The target is the DNA starvation/stationary phase protection protein from Paenibacillus.

Target sequence: MTTMTAMTTNQHLIKLTADWNVFSMKLRHYHWNVKGPHFYTLHAKFEELYNEAGQYVDEFAERVLALGGKPIGTYGETLQETRLKEASGKESSEEMVAAIREDFLQMVAFLQEGIETAQQENDEPTADMLIGTQGNLQKHIWMLGAFLDA

Starting minibinder sequence: GDEDEEAFRRLLAEFIRPAGGDDLTESERLFLAFVAKMRLIRLLKEELKKDKDKLSDEEIEAEAERRAQRAANRVAKEMSPEAQKKFAAYFNQ

The predicted pose of the binder on its target:
């Protein structure tokens, strides 16, 4: 029965791995396609972010393995598990930044749920990892917000 | 002038401090420097519009950009040589 709302720490990590994969692909798409004002700045920023997202994919998948689970490994599994939406392909540069900032906000909330679960399971190493990730994403949310407000 | 540079430094500090201060990478600082320049351009345009009988909209935009770029360039000279190179790519094109 899959109607229960409670997830294990491992299930949170698996879904977050999927979220990082979709996020990374979205950032690559934006990096390739951004045009107009601020091109050089956004082109570089999206690349920095997709590289960081790729590092998180690896880190989260390896934590799944460390907990005895099996990380996702296909595009189909990724699309089934992710909670993020793919790029439409029609975003303006400002809409790209806003979409990435919104994704970060969603992921902060997902990380918070994972933190609470890991703490309930007494999994301090996972909780510490998720707390550090959450703080880093909040930094990105601030920076992208400053860009949108400028 | 010196007022524009002071305004740019104040805006940059306003963005850097909440984002993490000393923990920011050089690339992150450059991104926020670009944001500070965008904000300074907006503020300078508002200032210049107070004299709109003397300047067209095109002249206001060009002058605001010129002043903000000059301020950012002066602060950029305090950066490492590698950062100055990235700065030039971001701001001069």
């Amino acid at each position: 029965m899959t109607t229960m709302t409670a997830m294990t720490t491992n299930q949170h990590l698996i879904k977050l791995t999927a979220d990082w994969n979709v996020f990374s692909m979205k950032l690559r798409h934006y990096h390739w396609n951004v045009k107009g004002p601020h091109f050089y700045t956004l082109h570089a920023k999206f690349e920095e972010l997709y590289n960081e997202a790729g590092q998180y994919v690896d880190e989260f998948a390896e934590r799944v393995l460390a907990l005895g689970g099996k990380p996702i490994g296909t595009y189909g599994e990724t699309l089934q598990e992710t909670r993020l939406k793919e790029a439409s392909g029609k975003e303006s540069s400002e809409e790209m930044v806003a979409a990435i900032r919104e994704d970060f906000l969603q992921m902060v909330a997902f990380l918070q749920e994972g933190i609470e679960t890991a703490q309930q399971e007494n999994d301090e190493p996972t909780a510490d990892m998720l707390i550090g990730t959450q703080g880093n994403l909040q930094k990105h949310i601030w920076m992208l917000g400053a860009f949108l407000d400028a | 002038g010196d007022e524009d540079e002071e305004a740019f430094r104040r805006l940059l500090a306003e963005f850097i401090r909440p984002a993490g201060g000393d923990d920011l990478t050089e690339s992150e600082r450059l991104f926020l420097a670009f944001v500070a320049k965008m904000r300074l351009i907006r503020l300078l345009k508002e200032e210049l519009k107070k004299d709109k009988d003397k300047l067209s909209d095109e002249e206001i935009e060009a002058e605001a950009e010129r002043r903000a770029q000059r301020a950012a360039n002066r602060v950029a000279k305090e950066m490492s040589p590698e950062a100055q190179k990235k700065f030039a790519a971001y701001f001069n094109q």

Every structure described here, and every gain, loss or lack of change in binding, is computed rather than measured.

What does the mutation Y90->M, in helix 4 of the starting binder, do to affinity for the target?

Prediction: It leaves affinity about the same. Tyrosine lies against the target's T41 and A44, while methionine keeps only T41, so the ring's contact with A44 seems dispensable. The starting design remains the current lead.

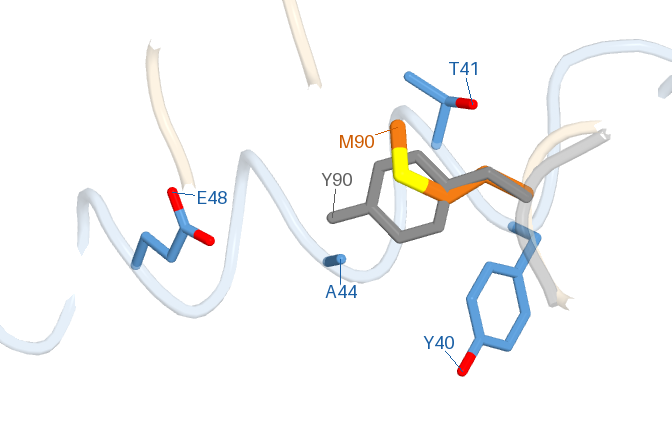
Y90->M is shown near target Y40, T41, A44 and E48, with the old side chain gray, the new one orange and target residues blue. Only one of the repeated predictions is pictured each time, with dashes for its possible hydrogen bonds; the discussion ignores those that don't recur across predictions.

After P18->R in helix 1, does the binder hold the target more or less avidly?

Prediction: More avidly, it seems. Both residues rest on the target's W142, so the contacts alone do not explain the gain. Arginine may suit the helix better than proline, or its positive charge may interact favorably with the tryptophan ring. R18 is carried forward.

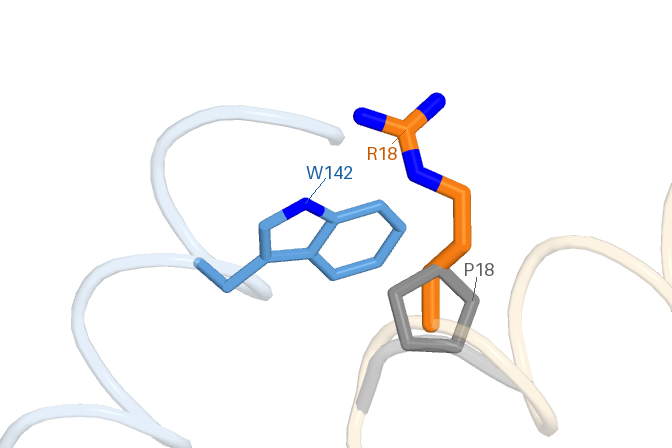
P18->R is shown beside target W142.

Can you explain what F15->Q in helix 1 and F34->L in helix 2 together do to binding?

Prediction: They greatly impair it. Binder Q15 still meets target W142, and L34 still meets target H38, T41 and F147. Elsewhere, binder R39 reaches target A150 and binder L24 leaves target K139. The lost rings may have covered these largely aromatic partners better, but neither mutation can be blamed individually. Both are dropped.

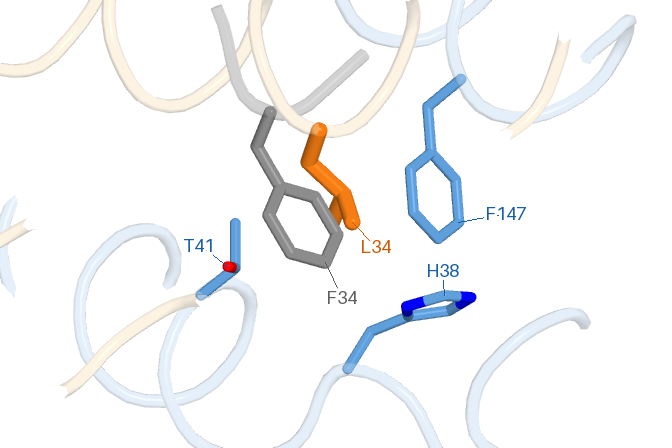
F34->L is shown with target H38, T41 and F147.

Would one expect a variant with S27->G and E28->H, both in helix 2, to bind less well than the current lead?

Prediction: No, comparable binding is expected. G27 gives up a hydrogen bond to target E48, and H28 loses the salt bridge and packing with target K139 while staying on M143. New contacts may compensate, including a backbone hydrogen bond between binder D23 and target K139. The current lead stays.

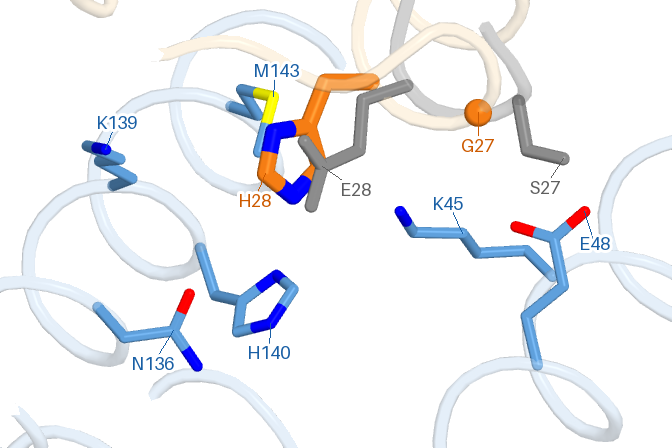
S27->G and E28->H are shown with target residues including E48, K139 and M143.

Is the binder improved by A19->L in helix 1 together with N92->I near its C-terminus?

Prediction: It appears not; binding worsens. Alanine touches only target W142, whereas leucine also reaches K139 and M143. Meanwhile binder L24 loses target K139, and I92 lacks asparagine's contact with target Y40. Crowding at position 19 or the lost contacts could be responsible, and neither mutation is kept.

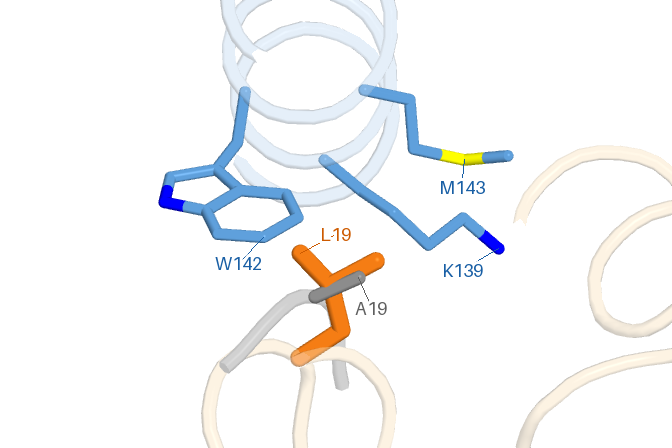
A19->L is shown with target K139, W142 and M143.

What do F34->Y and M38->L, both in helix 2, do to affinity?

Prediction: They raise it. Y34 keeps the ring's contacts with target H38, T41 and F147 and adds a hydrogen bond to H38. Binder L38 sits against target H38, F147 and A150, as methionine does. The added bond is a plausible cause, though this step does not separate the mutations. Both join R18 in the current lead.

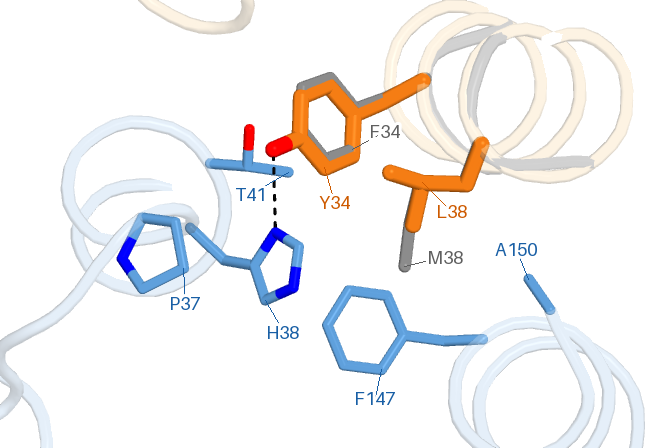
F34->Y and M38->L are shown with target P37, H38, T41, F147 and A150.

After Y90->M is made in this new lead, does the binder hold the target more or less avidly?

Prediction: Apparently neither. Here Y90 hydrogen-bonds with target E48 and, through the backbone, with T41. Methionine loses both bonds and the A44 contact but lies against target Y40 and T41, while binder A89 also settles on Y40. This packing may offset the losses. Y90 stays.

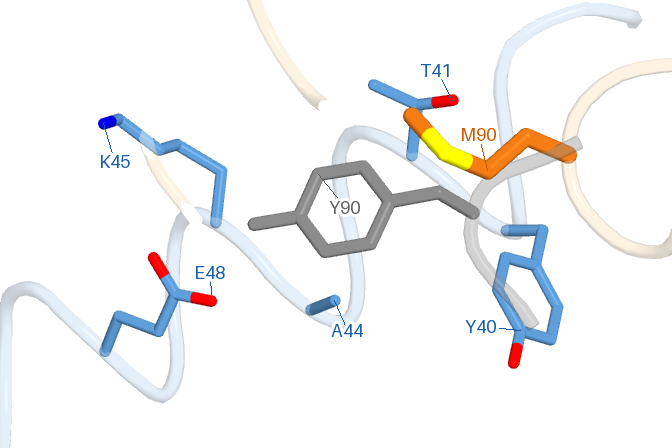
Y90->M is shown with target Y40, T41, A44, K45 and E48.

How do A19->I and N92->Y together affect binding?

Prediction: They impair it. Like leucine, I19 extends beyond target W142 to K139 and M143, but this time binder position 92 keeps its contact with target Y40. Bulk at position 19 is common to both pairs, which suggests, without proving, that this site suits a small residue. Both mutations are dropped.

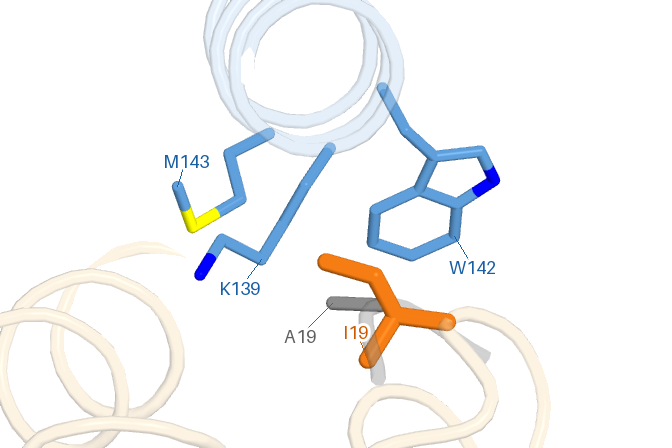
A19->I is shown with target K139, W142 and M143.

Would one anticipate weaker binding than the current lead's after A89->L in helix 4?

Prediction: No, similar binding is anticipated. Alanine only grazes target Y40, while leucine makes fuller contact with it. That extra hydrophobic contact seems to be worth little, and A89 stays.

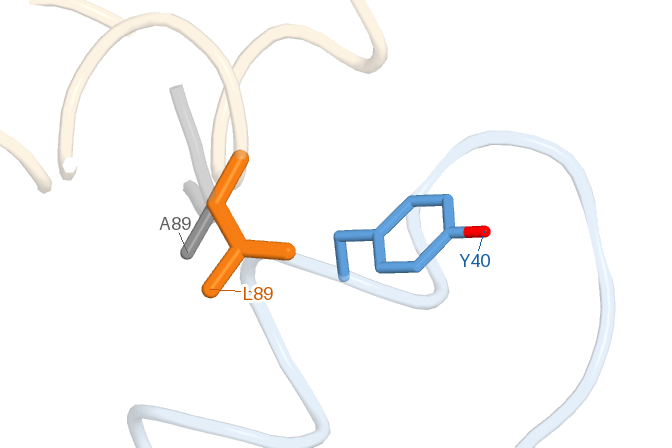
A89->L is shown beside target Y40.

Is the binder improved by combining A89->L with E65->Q in helix 3?

Prediction: It appears not; binding hardly changes. L89 again meets target Y40, and neither residue at binder position 65 has a lasting target contact. Binder Y34 gains a hydrogen bond to the backbone of target P37, while binder Y90 trades its T41 packing and E48 bond for contact with target Y40. These shifts may cancel, and the current lead stands.

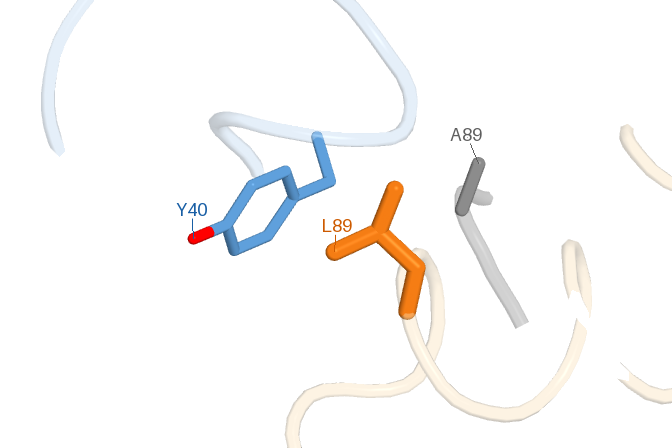
A89->L, one of this step's mutations, is shown with target Y40.

What does pairing A89->L with Q84->R, also in helix 4, do to affinity?

Prediction: It leaves affinity essentially unchanged. Neither glutamine nor arginine at position 84 engages the target steadily. Binder L89 again meets target Y40 and binder Y34 bonds to the backbone of target P37, without evident benefit. Neither mutation is kept.

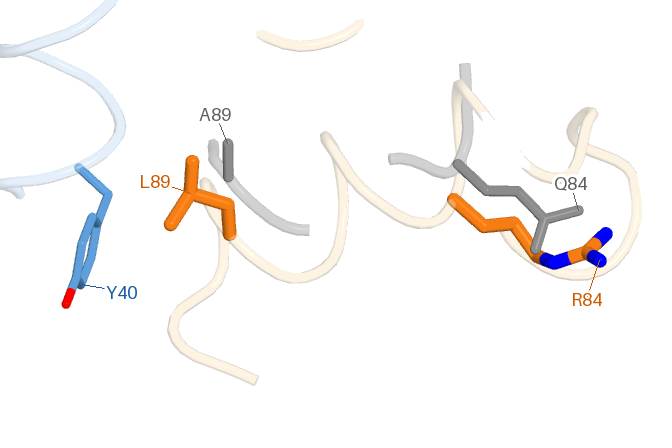
A89->L and Q84->R are shown with target Y40.

After R18->D and Y34->Q, does the binder hold the target more or less avidly?

Prediction: Far less avidly, it seems. D18 still touches target W142, but with a shorter side chain of opposite charge. Q34 keeps only target T41, losing F147 and both the packing and the hydrogen bond with H38. Binder Y90 also leaves T41. The missing ring probably matters, though the charge reversal may contribute. Both mutations are dropped.

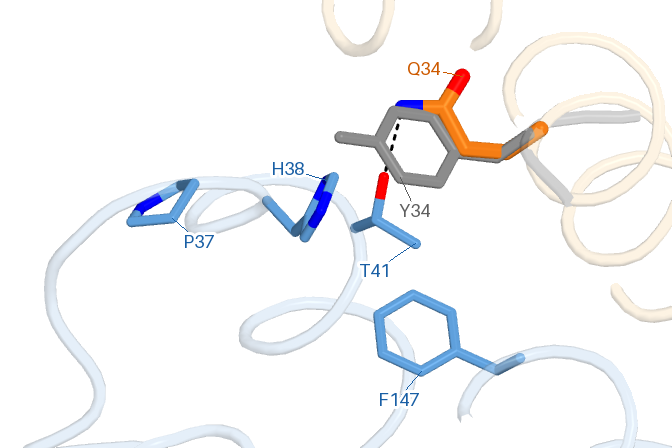
Y34->Q is shown with target P37, H38, T41 and F147.

Can you explain what F31->L in helix 2 does to binding?

Prediction: It severely impairs binding. Phenylalanine spans target T41, K45, M143 and F147, bridging two helical stretches, while leucine reaches only K45 and M143. With no other mutation present, this suggests that hydrophobic character is not enough and the site needs the ring's reach. F31 stays.

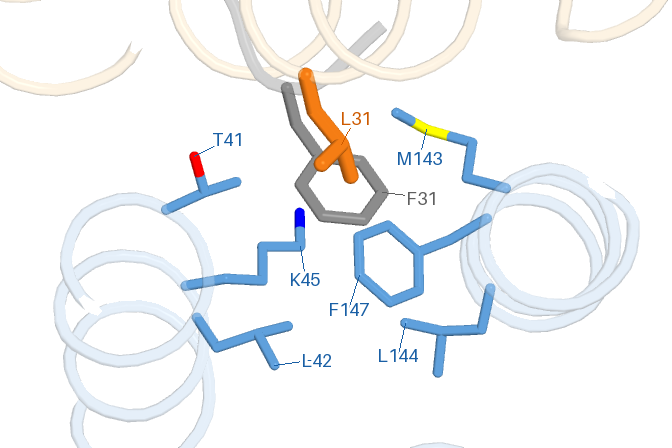
F31->L is shown with target residues including T41, K45, M143 and F147.

Would one expect a variant with the loop mutation L24->E plus Y34->M to bind less well than the current lead?

Prediction: Yes, much weaker binding is expected. E24 loses leucine's contact with target K139 and forms no steady salt bridge in its place. M34 keeps target T41 but loses H38 and F147. An earlier step tolerates losing the L24 contact, so the missing ring is the likelier cause, though it is not isolated. Neither mutation is kept.

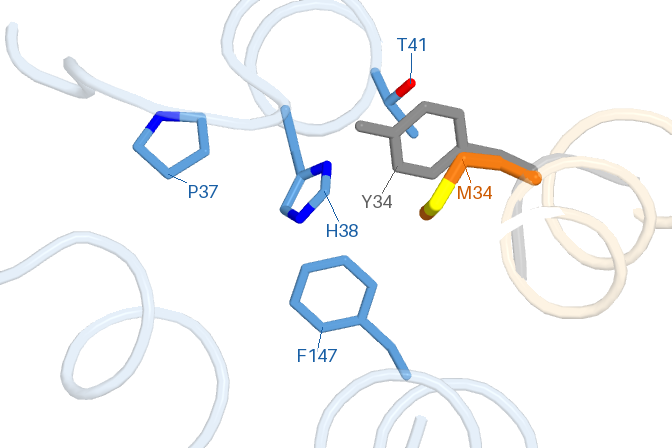
Y34->M is shown with target P37, H38, T41 and F147.

Is the binder improved by R29->V in helix 2?

Prediction: It appears not; binding stays about level. Although this helix supplies much of the interface, neither arginine nor valine at this position makes a lasting target contact, which probably explains the indifference. R29 stays.

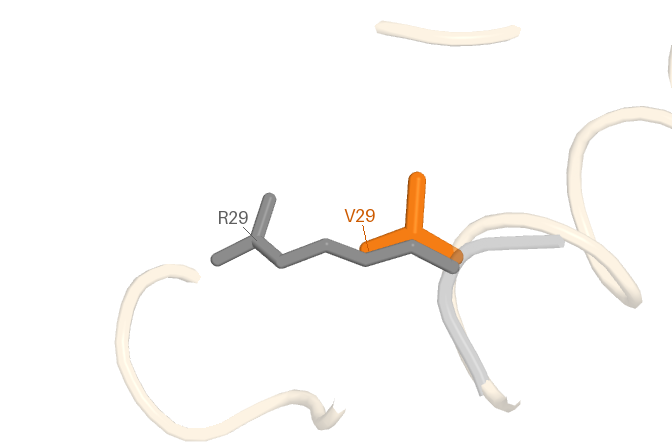
R29->V is shown with no target residue close enough to draw.

What do Y34->F and Y90->F together do to affinity?

Prediction: They lower it. Both rings keep their packing partners, but position 34 loses its hydrogen bond to target H38, and position 90 loses its bonds to target T41 and E48. Since Y90->M sheds the latter bonds at no apparent cost, the Y34 hydroxyl seems the more important loss. Both tyrosines stay.

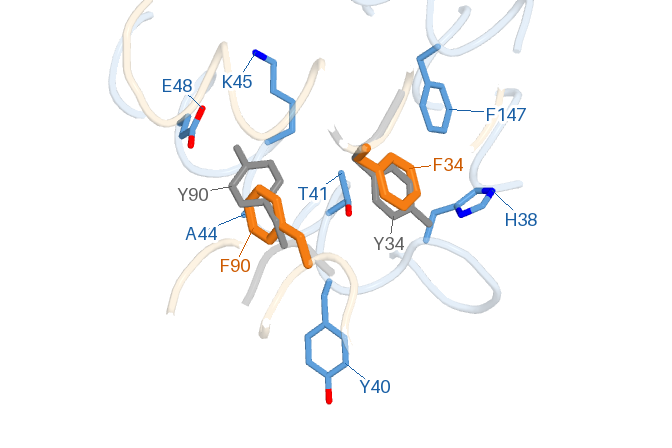
Y34->F and Y90->F are shown with target residues including H38, T41, A44, E48 and F147.

After R74->A in helix 3, does the binder hold the target more or less avidly?

Prediction: Apparently neither; binding looks unchanged. Neither side chain is in steady contact with the target, so removing the charge presumably takes little from the interface. The current lead stands.

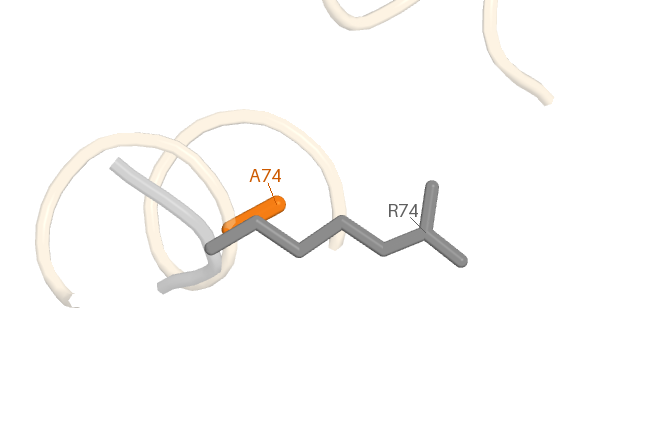
R74->A is shown with no target residue near enough to include.

How does L32->F in helix 2 affect binding?

Prediction: It greatly impairs binding. Leucine rests on target M143, and phenylalanine reaches W142 as well. Among other shifts, binder F15 gains target A146, binder L24 loses target K139, and binder Y90 loses its backbone hydrogen bond with target T41. The larger ring may disturb the fit despite touching more of the target. L32 stays.

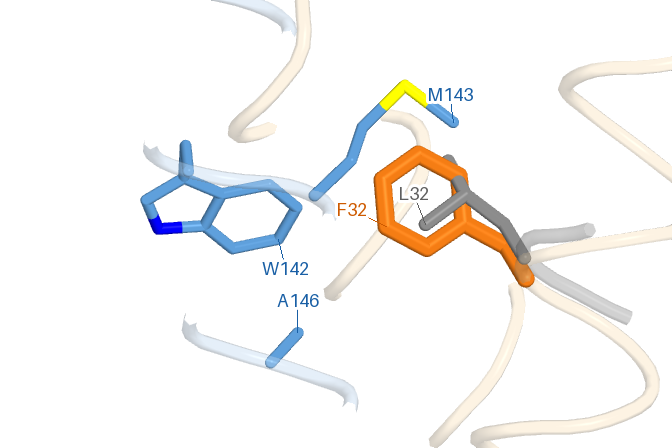
L32->F is shown with target W142, M143 and A146.

The best design overall carries P18->R, F34->Y and M38->L. It is predicted to bind far better than the starting design, and its interface is modelled with confidence.

Final sequence: GDEDEEAFRRLLAEFIRRAGGDDLTESERLFLAYVAKLRLIRLLKEELKKDKDKLSDEEIEAEAERRAQRAANRVAKEMSPEAQKKFAAYFNQ

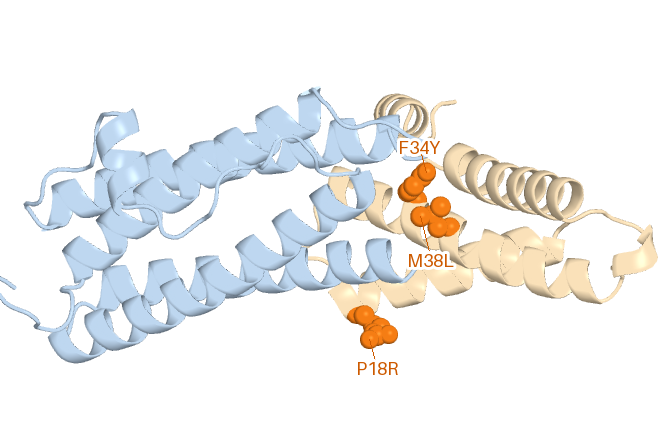
The final complex is shown with the target pale blue, the binder pale orange and the side chains that differ from the start as orange spheres.

The predictions favor a binder whose helix 2 lays aromatic rings across the target's H38, T41, M143 and F147. Binder position 31 is best served by phenylalanine, and position 34 appears to prefer tyrosine, which both packs and hydrogen-bonds to target H38. Around these rings, the best design places aliphatic side chains: L32 on target M143, V35 on target A146 and F147, and L38 on target H38, F147 and A150. Binder R42 bonds to the backbone of target D149, although no step varies it or V35. Against target W142, the favored helix 1 combination is an aromatic F15, a long, positive R18 and a small A19, with only R18 supported by a single mutation.

The predictions argue against shrinking the ring at binder position 31 to leucine or enlarging L32 to phenylalanine. Paired mutations also argue against removing the ring at position 34 or adding bulk at position 19. Binder positions 27, 28, 89 and 90 tolerate some change, as do 29, 65, 74 and 84, which lack steady target contacts. On this surface, predicted affinity seems to depend more on how well a side chain fits than on how much of the target it touches.